The target is the plasmid stabilization system protein ParE, from Methylobacteriaceae.

Target sequence: MRLRLTRPAASQLDKVLAYLDRRNPQGARKVQQRLGAAMDLLLHHPFAGSRTARPGIRRLMARPYPYAITYQVAANEIVILGIRHTARRPQP

Starting nanobody, numbered sequentially: EVQLVESGGGLVQPGRSLTLSCAASGFTFRIYSMGWYRQAPGKQRELVAAINNKGAKYADSVKGRFTISRDNAKNSIYLQMNSLRPEDTALYYCAASVFTGFVVYWGQGTQVTVSS

This is the structural model for those sequences.
């Protein structure tokens, strides 16, 4: 099982980490580490995230931080589609 | 508009040295782990060296011969390759990753050929 980010997801990740790094570099590192652990979790548990309204698209929360990872599971890879702050889309 | 541009590859004799450079643009360089990977014909791409704010790590096959370094002011990484061997012949890629093993951006590669 392999993991990759789409170009939009990579851009969103960069924007999230750059924003946090300017405001709180230590906090940015913690969020970066948590996002990495979440992606590693998906490699071992591809269906750990919740289903979304879009068929085949799942969402994993990076608790305790307000970021969500959207992704899909392909035959031999996890494709990260987006990384977004949850304030735009409150958690259920 | 993310770019990782490698340079410094070439043909060298065994026992000689080369320095590879990678210039990065279009992303927030200082927050990424940077690294060099290589791929020889018929082989899988392998990690050669990586560097983050905690330090550097190396593949066993290059320890003591290769040194990775990083210049955040120039958005660049370098690979000093000493005591080159024919088995070091490969296409060398610059890579940016958020964490070890999860490369986000790849360069196009620079060829290193070690041959008599």
């Amino acid at each position: 099982m392999r993991l990759r980010l789409t170009r939009p997801a990579a851009s969103q990740l960069d924007k999230v980490l750059a924003y946090l790094d300017r405001r709180n570099p230590q906090g940015a590192r913690k969020v970066q580490q948590r996002l990495g652990a979440a992606m590693d979790l998906l490699l071992h548990h591809p269906f750990a995230g919740s289903r979304t309204a879009r068929p085949g698209i799942r969402r994993l929360m990076a608790r305790p931080y307000p970021y969500a990872i959207t992704y899909q599971v392909a035959a031999n890879e996890i494709v990260i589609l987006g990384i977004r702050h949850t304030a735009r889309r409150p958690q259920p | 508009e993310v770019q990782l541009v490698e340079s410094g590859g070439g043909l060298v004799q065994p026992g000689r040295s080369l320095t590879l450079s990678c210039a990065a643009s279009g992303f927030t360089f200082r927050i990424y782990s940077m690294g060099w990977y290589r791929q020889a014909p018929g082989k899988q791409r392998e990690l050669v060296a990586a560097i983050n704010n905690k330090g550097a790590k190396y593949a066993d096959s290059v320890k003591g011969r290769f040194t990775i370094s990083r210049d955040n002011a120039k958005n660049s990484i370098y690979l000093q390759m000493n005591s080159l061997r024919p088995e070091d012949t490969a296409l060398y890629y610059c890579a940016a990753s958020v964490f070890t093993g999860f490369v986000v951006y790849w360069g196009q590669g620079t060829q290193v050929t070690v041959s008599s």

Every structure and every effect on binding came from comparing predictions, and none was measured.

In the first trial, adding I31V to the binder was predicted to leave binding about the same. This CDR1 residue lost the target's L17 but kept its packing on D21 and its backbone hydrogen bond to Q32. The starting design remained the parent.

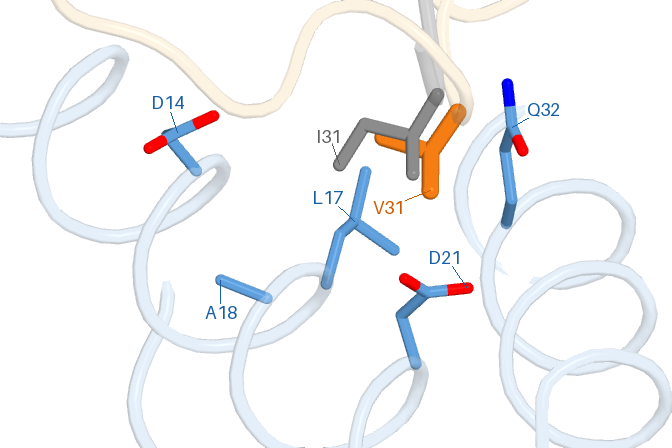
I31V is shown with the old side chain gray, the new one orange, and target residues including L17, D21 and Q32 blue. Each close-up shows one of several predicted models, with close polar atoms joined by dashes; the text goes by what most predictions agree on, which may be fewer bonds.

Next, the V98L and I105Y-free variant, made by the two edits V98L and Y105I, was modelled to bind more readily and became the parent. In CDR3, leucine kept valine's contacts with target L13 and Q32, while isoleucine only grazed target A10, where tyrosine had packed. The pose shifted, and neither edit could take sole credit.

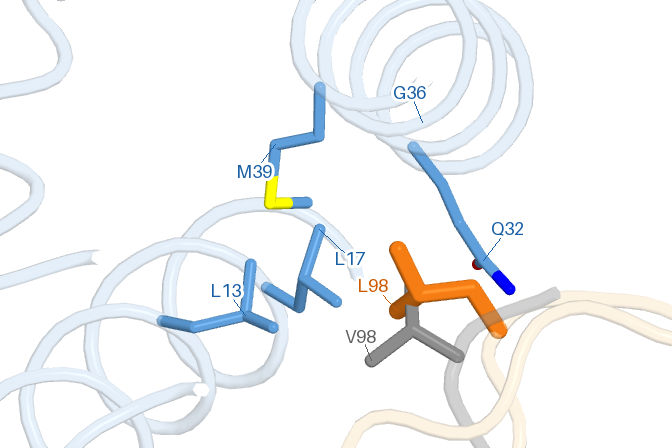
V98L is shown with target L13, L17 and Q32.

For K54E with I105Y, the computed verdict was an impaired binder. The CDR2 glutamate hardly reached target Q33, and the restored tyrosine only brushed target A10. The binder's V2 and F27 lost their packing, which may have contributed.

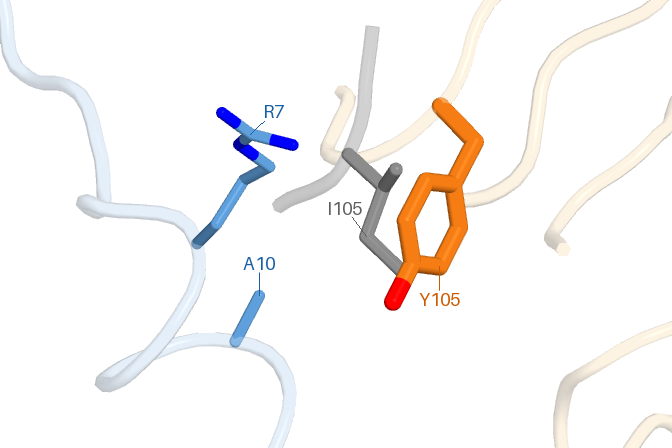
I105Y is shown with target R7 and A10.

Given V104L, the variant was expected to fall far short of the parent. In CDR3, valine had rested on target L5 and L13, whereas leucine held only L5. The longer side chain apparently fitted poorly in this parent.

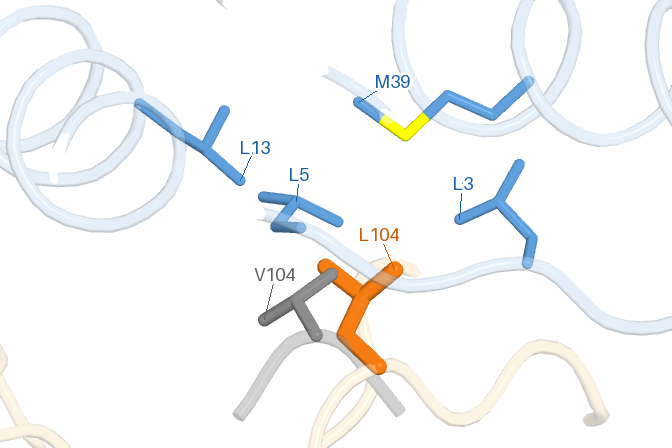
V104L is shown with target L3, L5, L13 and M39.

Here is what L98P with V104N did: it sharply lowered predicted affinity. Proline stayed against target L13 but stopped packing on Q32, and asparagine made little contact with target L5. A constrained loop or a polar group beside leucines could each have been costly.

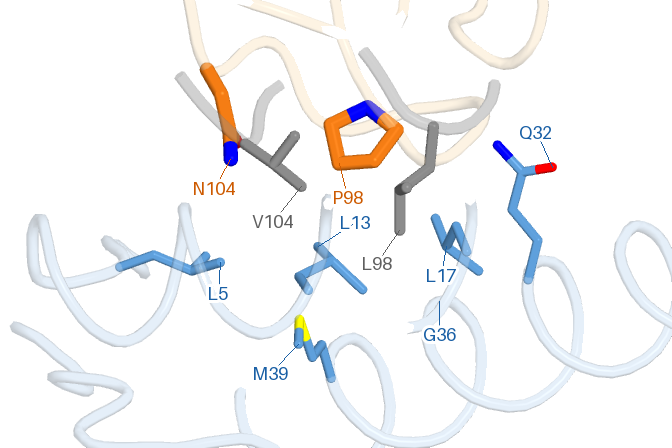
L98P and V104N are shown with target L5, L13 and Q32.

Adding F27Y was predicted to make binding far weaker. This CDR1 phenylalanine had lain against target D14. The variant could not be placed reliably, so its contacts offered no explanation.

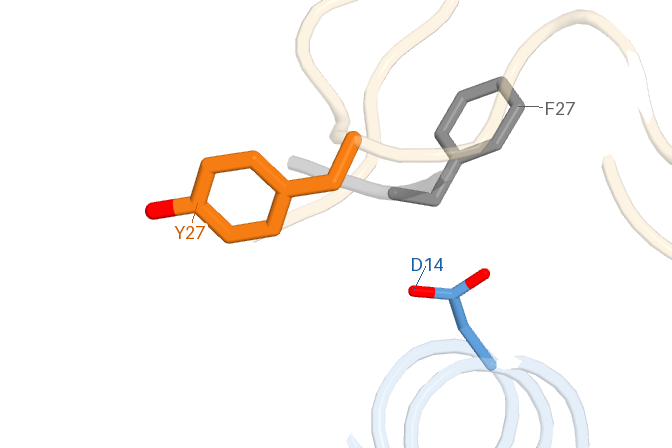
F27Y is laid onto the parent's pose beside target D14.

The variant carrying F102Y and I105L was modelled to bind much less readily. In CDR3, tyrosine gained a hydrogen bond to target D40 but lost L3 and M39, while leucine just skimmed target R7. Trading hydrophobic packing for a polar bond may have hurt, though neither edit was tested alone.

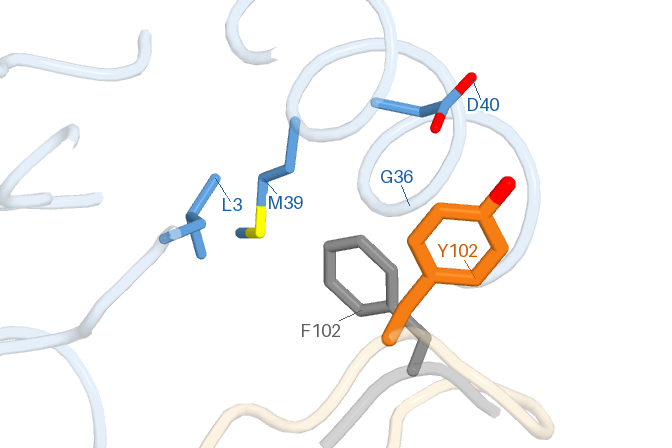
F102Y is shown with target L3, M39 and D40.

For T28R, the predicted verdict was a badly impaired binder. This CDR1 threonine had hydrogen-bonded to target D14 through both backbone and side chain, and touched A18. Arginine yielded no dependable pose, despite the acidic residues nearby.

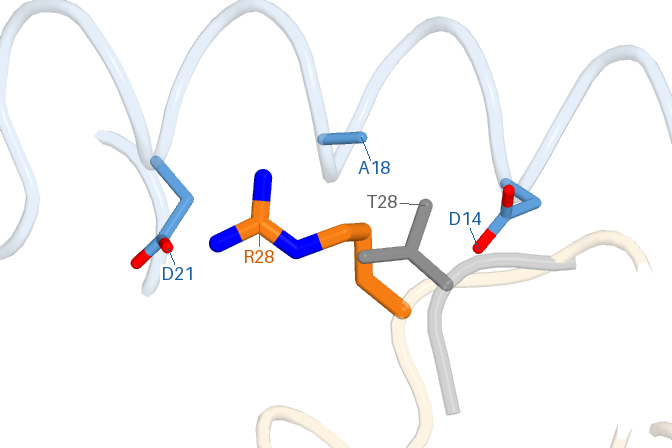
T28R is shown with target D14, A18 and D21.

Given V104L and I105Y together, the variant was expected to surpass the parent, and it was carried forward. Leucine only lightly touched target L5, L13 and M39, while tyrosine packed on target A10. Each edit had appeared in a losing variant, which suggested that these neighbours depended on one another.

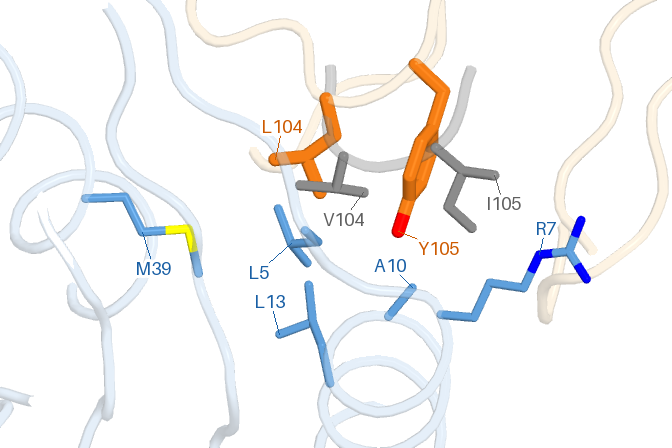
V104L and I105Y are shown with target L5, A10 and L13.

The effect of L98V with F102I was a steep drop in computed affinity. As the pose shifted, valine gave up target G36 and M39 while gaining L17, and isoleucine kept target L3 and M39 but lost G36 and D40. This trial alone could not apportion the cost.

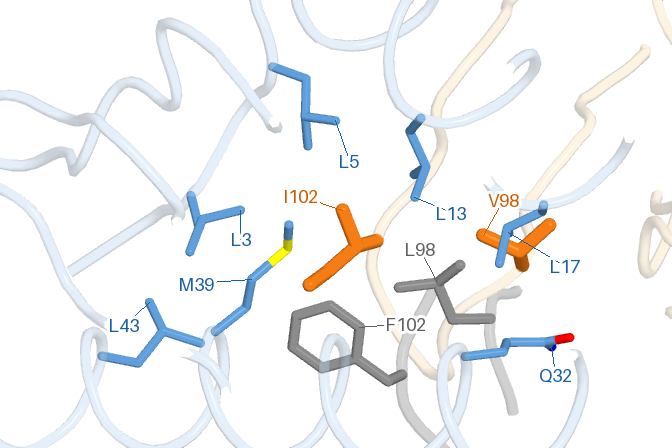
L98V and F102I are shown with target L3, L13, L17 and M39.

Adding F27H and I31R was predicted to weaken binding greatly. Phenylalanine had scarcely met target D14, while isoleucine had packed along L17, A18 and D21 of that helix. No reliable pose emerged, leaving it unclear which polar replacement mattered.

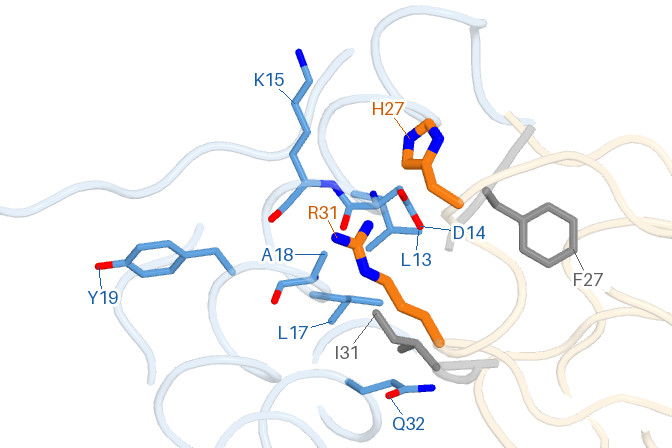
F27H and I31R are laid onto the parent's pose near target D14, L17 and A18.

With T28N and Y32N, the nanobody was modelled to associate far less readily. Both original CDR1 side chains had hydrogen-bonded to target D14. Asparagine may have lacked the geometry to replace them, but the variant's placement was too uncertain to tell.

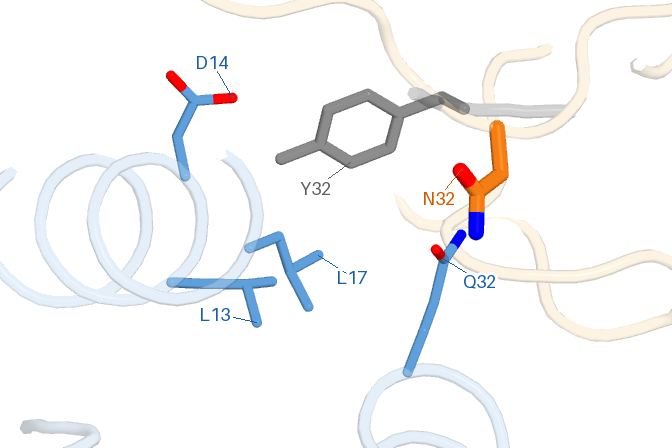
Y32N is laid onto the parent's pose near target D14 and L17.

For T28A, the computed verdict was a much poorer binder. Alanine kept the backbone hydrogen bond to target D14 and packed on A18, but could not make the side-chain bond. That pointed to threonine's hydroxyl as valuable.

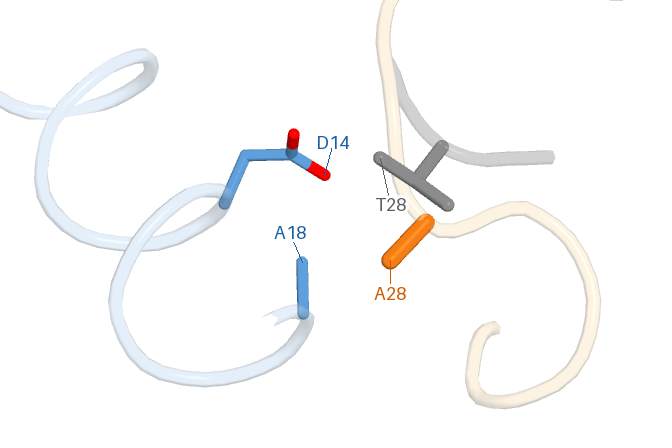
T28A is shown with target D14 and A18.

Given F99T, the variant was expected to roughly equal the parent, which was retained. This CDR3 position exchanged packing on target G36 for packing on Q33, suggesting that the ring was dispensable in this pose.

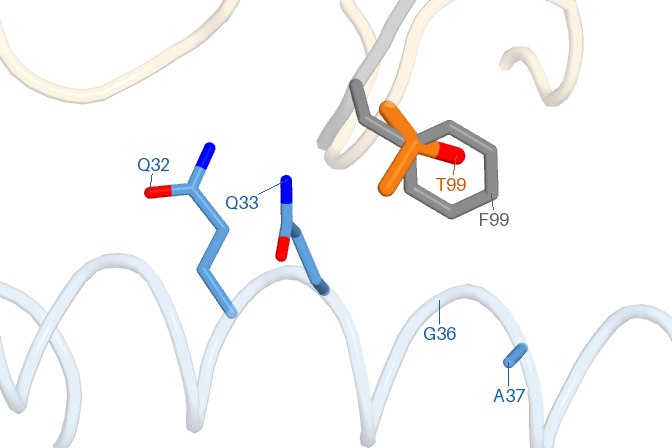
F99T is shown with target Q33 and G36.

Here is what Y32D with K54S did: it cut predicted affinity severely. Tyrosine had bonded to target D14 and leaned on L17, while lysine had sat near the like charge of target R29. There was no trustworthy pose, but repulsion between the new aspartate and target D14 could have outweighed any relief from removing the lysine.

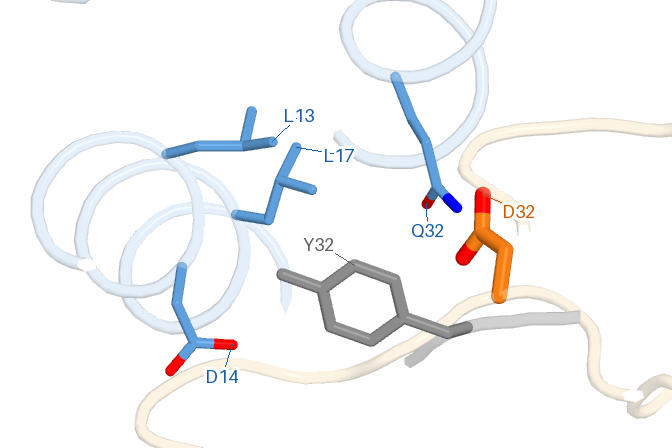
Y32D is laid onto the parent's pose near target D14 and L17.

Adding R30S and F102I was predicted to make binding much weaker. Serine lost CDR1's salt bridge to target D21 and found no stable partner. The pose shifted, and isoleucine again held only target L3 and M39.

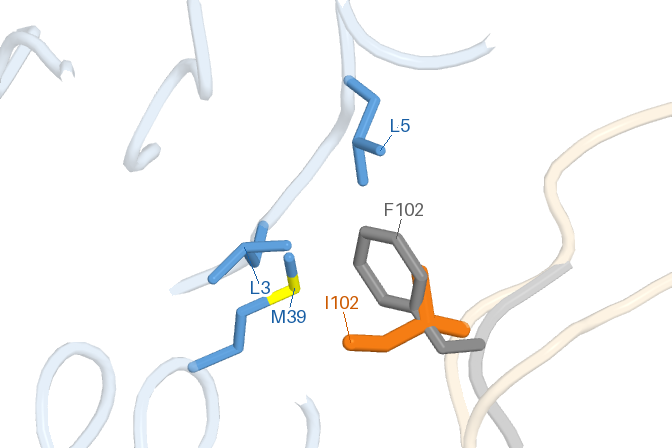
F102I is shown near target L3, L5 and M39, with the parent laid onto the new pose.

The T28W variant was modelled to bind about as readily as the parent and was not kept. In a shifted pose, tryptophan lost the side-chain bond to target D14 but spread across A18, D21 and R22 and hydrogen-bonded to D21. Those gains plausibly offset the missing hydroxyl.

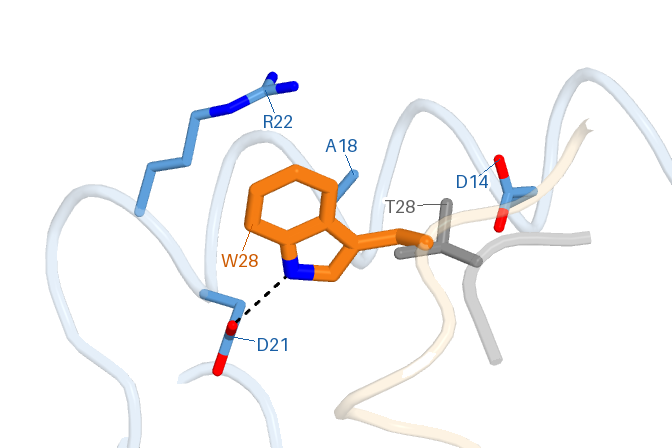
T28W is shown with target D14, A18, D21 and R22.

For F102I alone, the predicted verdict was an improved binder, and it became the parent. Isoleucine merely grazed target L3 and L5, so its own contacts did not explain the gain. The accompanying shift may have helped, bringing the binder's Y32, L98 and F99 against target D14, L17 and L13, respectively. By comparison, L98V and R30S appeared responsible for the losses when paired with this edit.

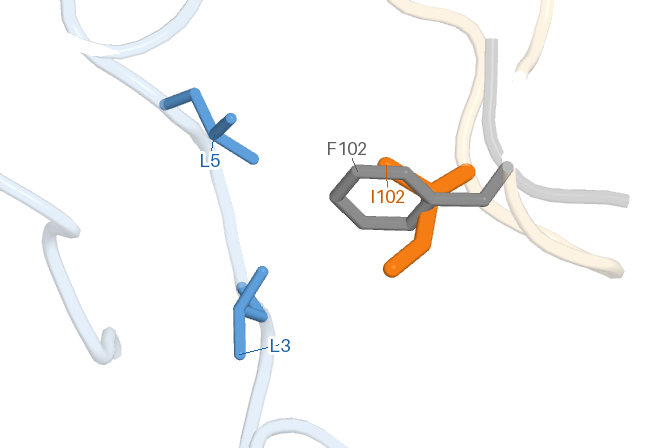
F102I is shown near target L3 and L5, with the parent laid onto the new pose.

Given T28L and L98F, the variant was expected to fall far below the parent. Leucine lost the side-chain bond to target D14. The new phenylalanine covered target L13, Q32 and L35 while the binder's F99 lost those same contacts, suggesting that the rings competed for one surface. Either edit could have caused the drop.

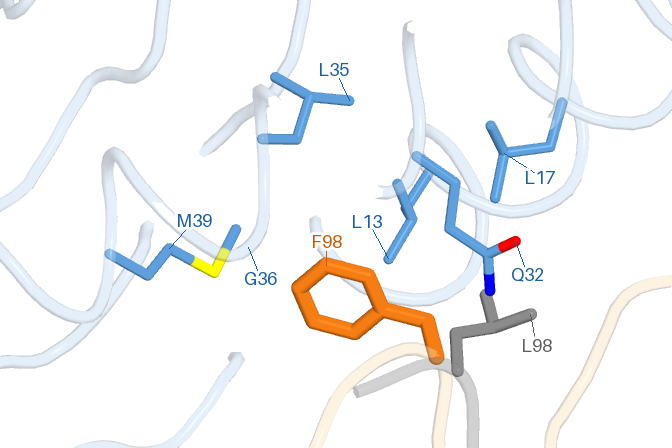
L98F is shown with target L13, Q32, L35 and M39.

The best design overall carried V98L, F102I and V104L, with Y105 restored. It was predicted to bind far better than the start, through a confidently modelled interface.

Final sequence: EVQLVESGGGLVQPGRSLTLSCAASGFTFRIYSMGWYRQAPGKQRELVAAINNKGAKYADSVKGRFTISRDNAKNSIYLQMNSLRPEDTALYYCAASLFTGIVLYWGQGTQVTVSS

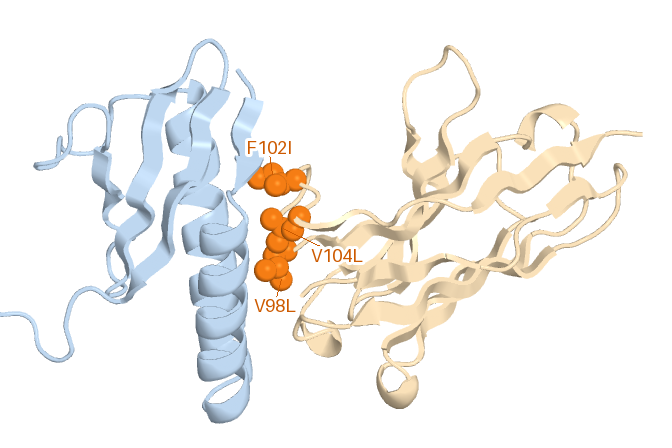
The final complex is shown with the target pale blue, the binder pale orange, and V98L, F102I and V104L as orange spheres.

In CDR1, the predictions favored partners for the target's acidic helix: T28 and Y32 offering hydroxyls to target D14, and R30 pairing with target D21. Binder position 31 took isoleucine or valine, and tryptophan was the only tolerated replacement tried at 28.

In CDR3, they favored hydrophobic side chains of suitable shape: L98 against target L13 and L17, and F99 across target L13 and the helix from Q32 to M39, although threonine had sufficed at 99 in an earlier parent. Isoleucine was preferred at binder position 102, and L104, against target L5, was favored only alongside Y105, against target A10.

The predictions argued against tyrosine at binder position 27, against giving up bonds to target D14 or D21 without compensation, and, less certainly, against proline or phenylalanine at 98 and polar groups at 102 or 104 of the binder. They also favored judging CDR3 edits in combination, since the same side chain fared differently with different neighbours.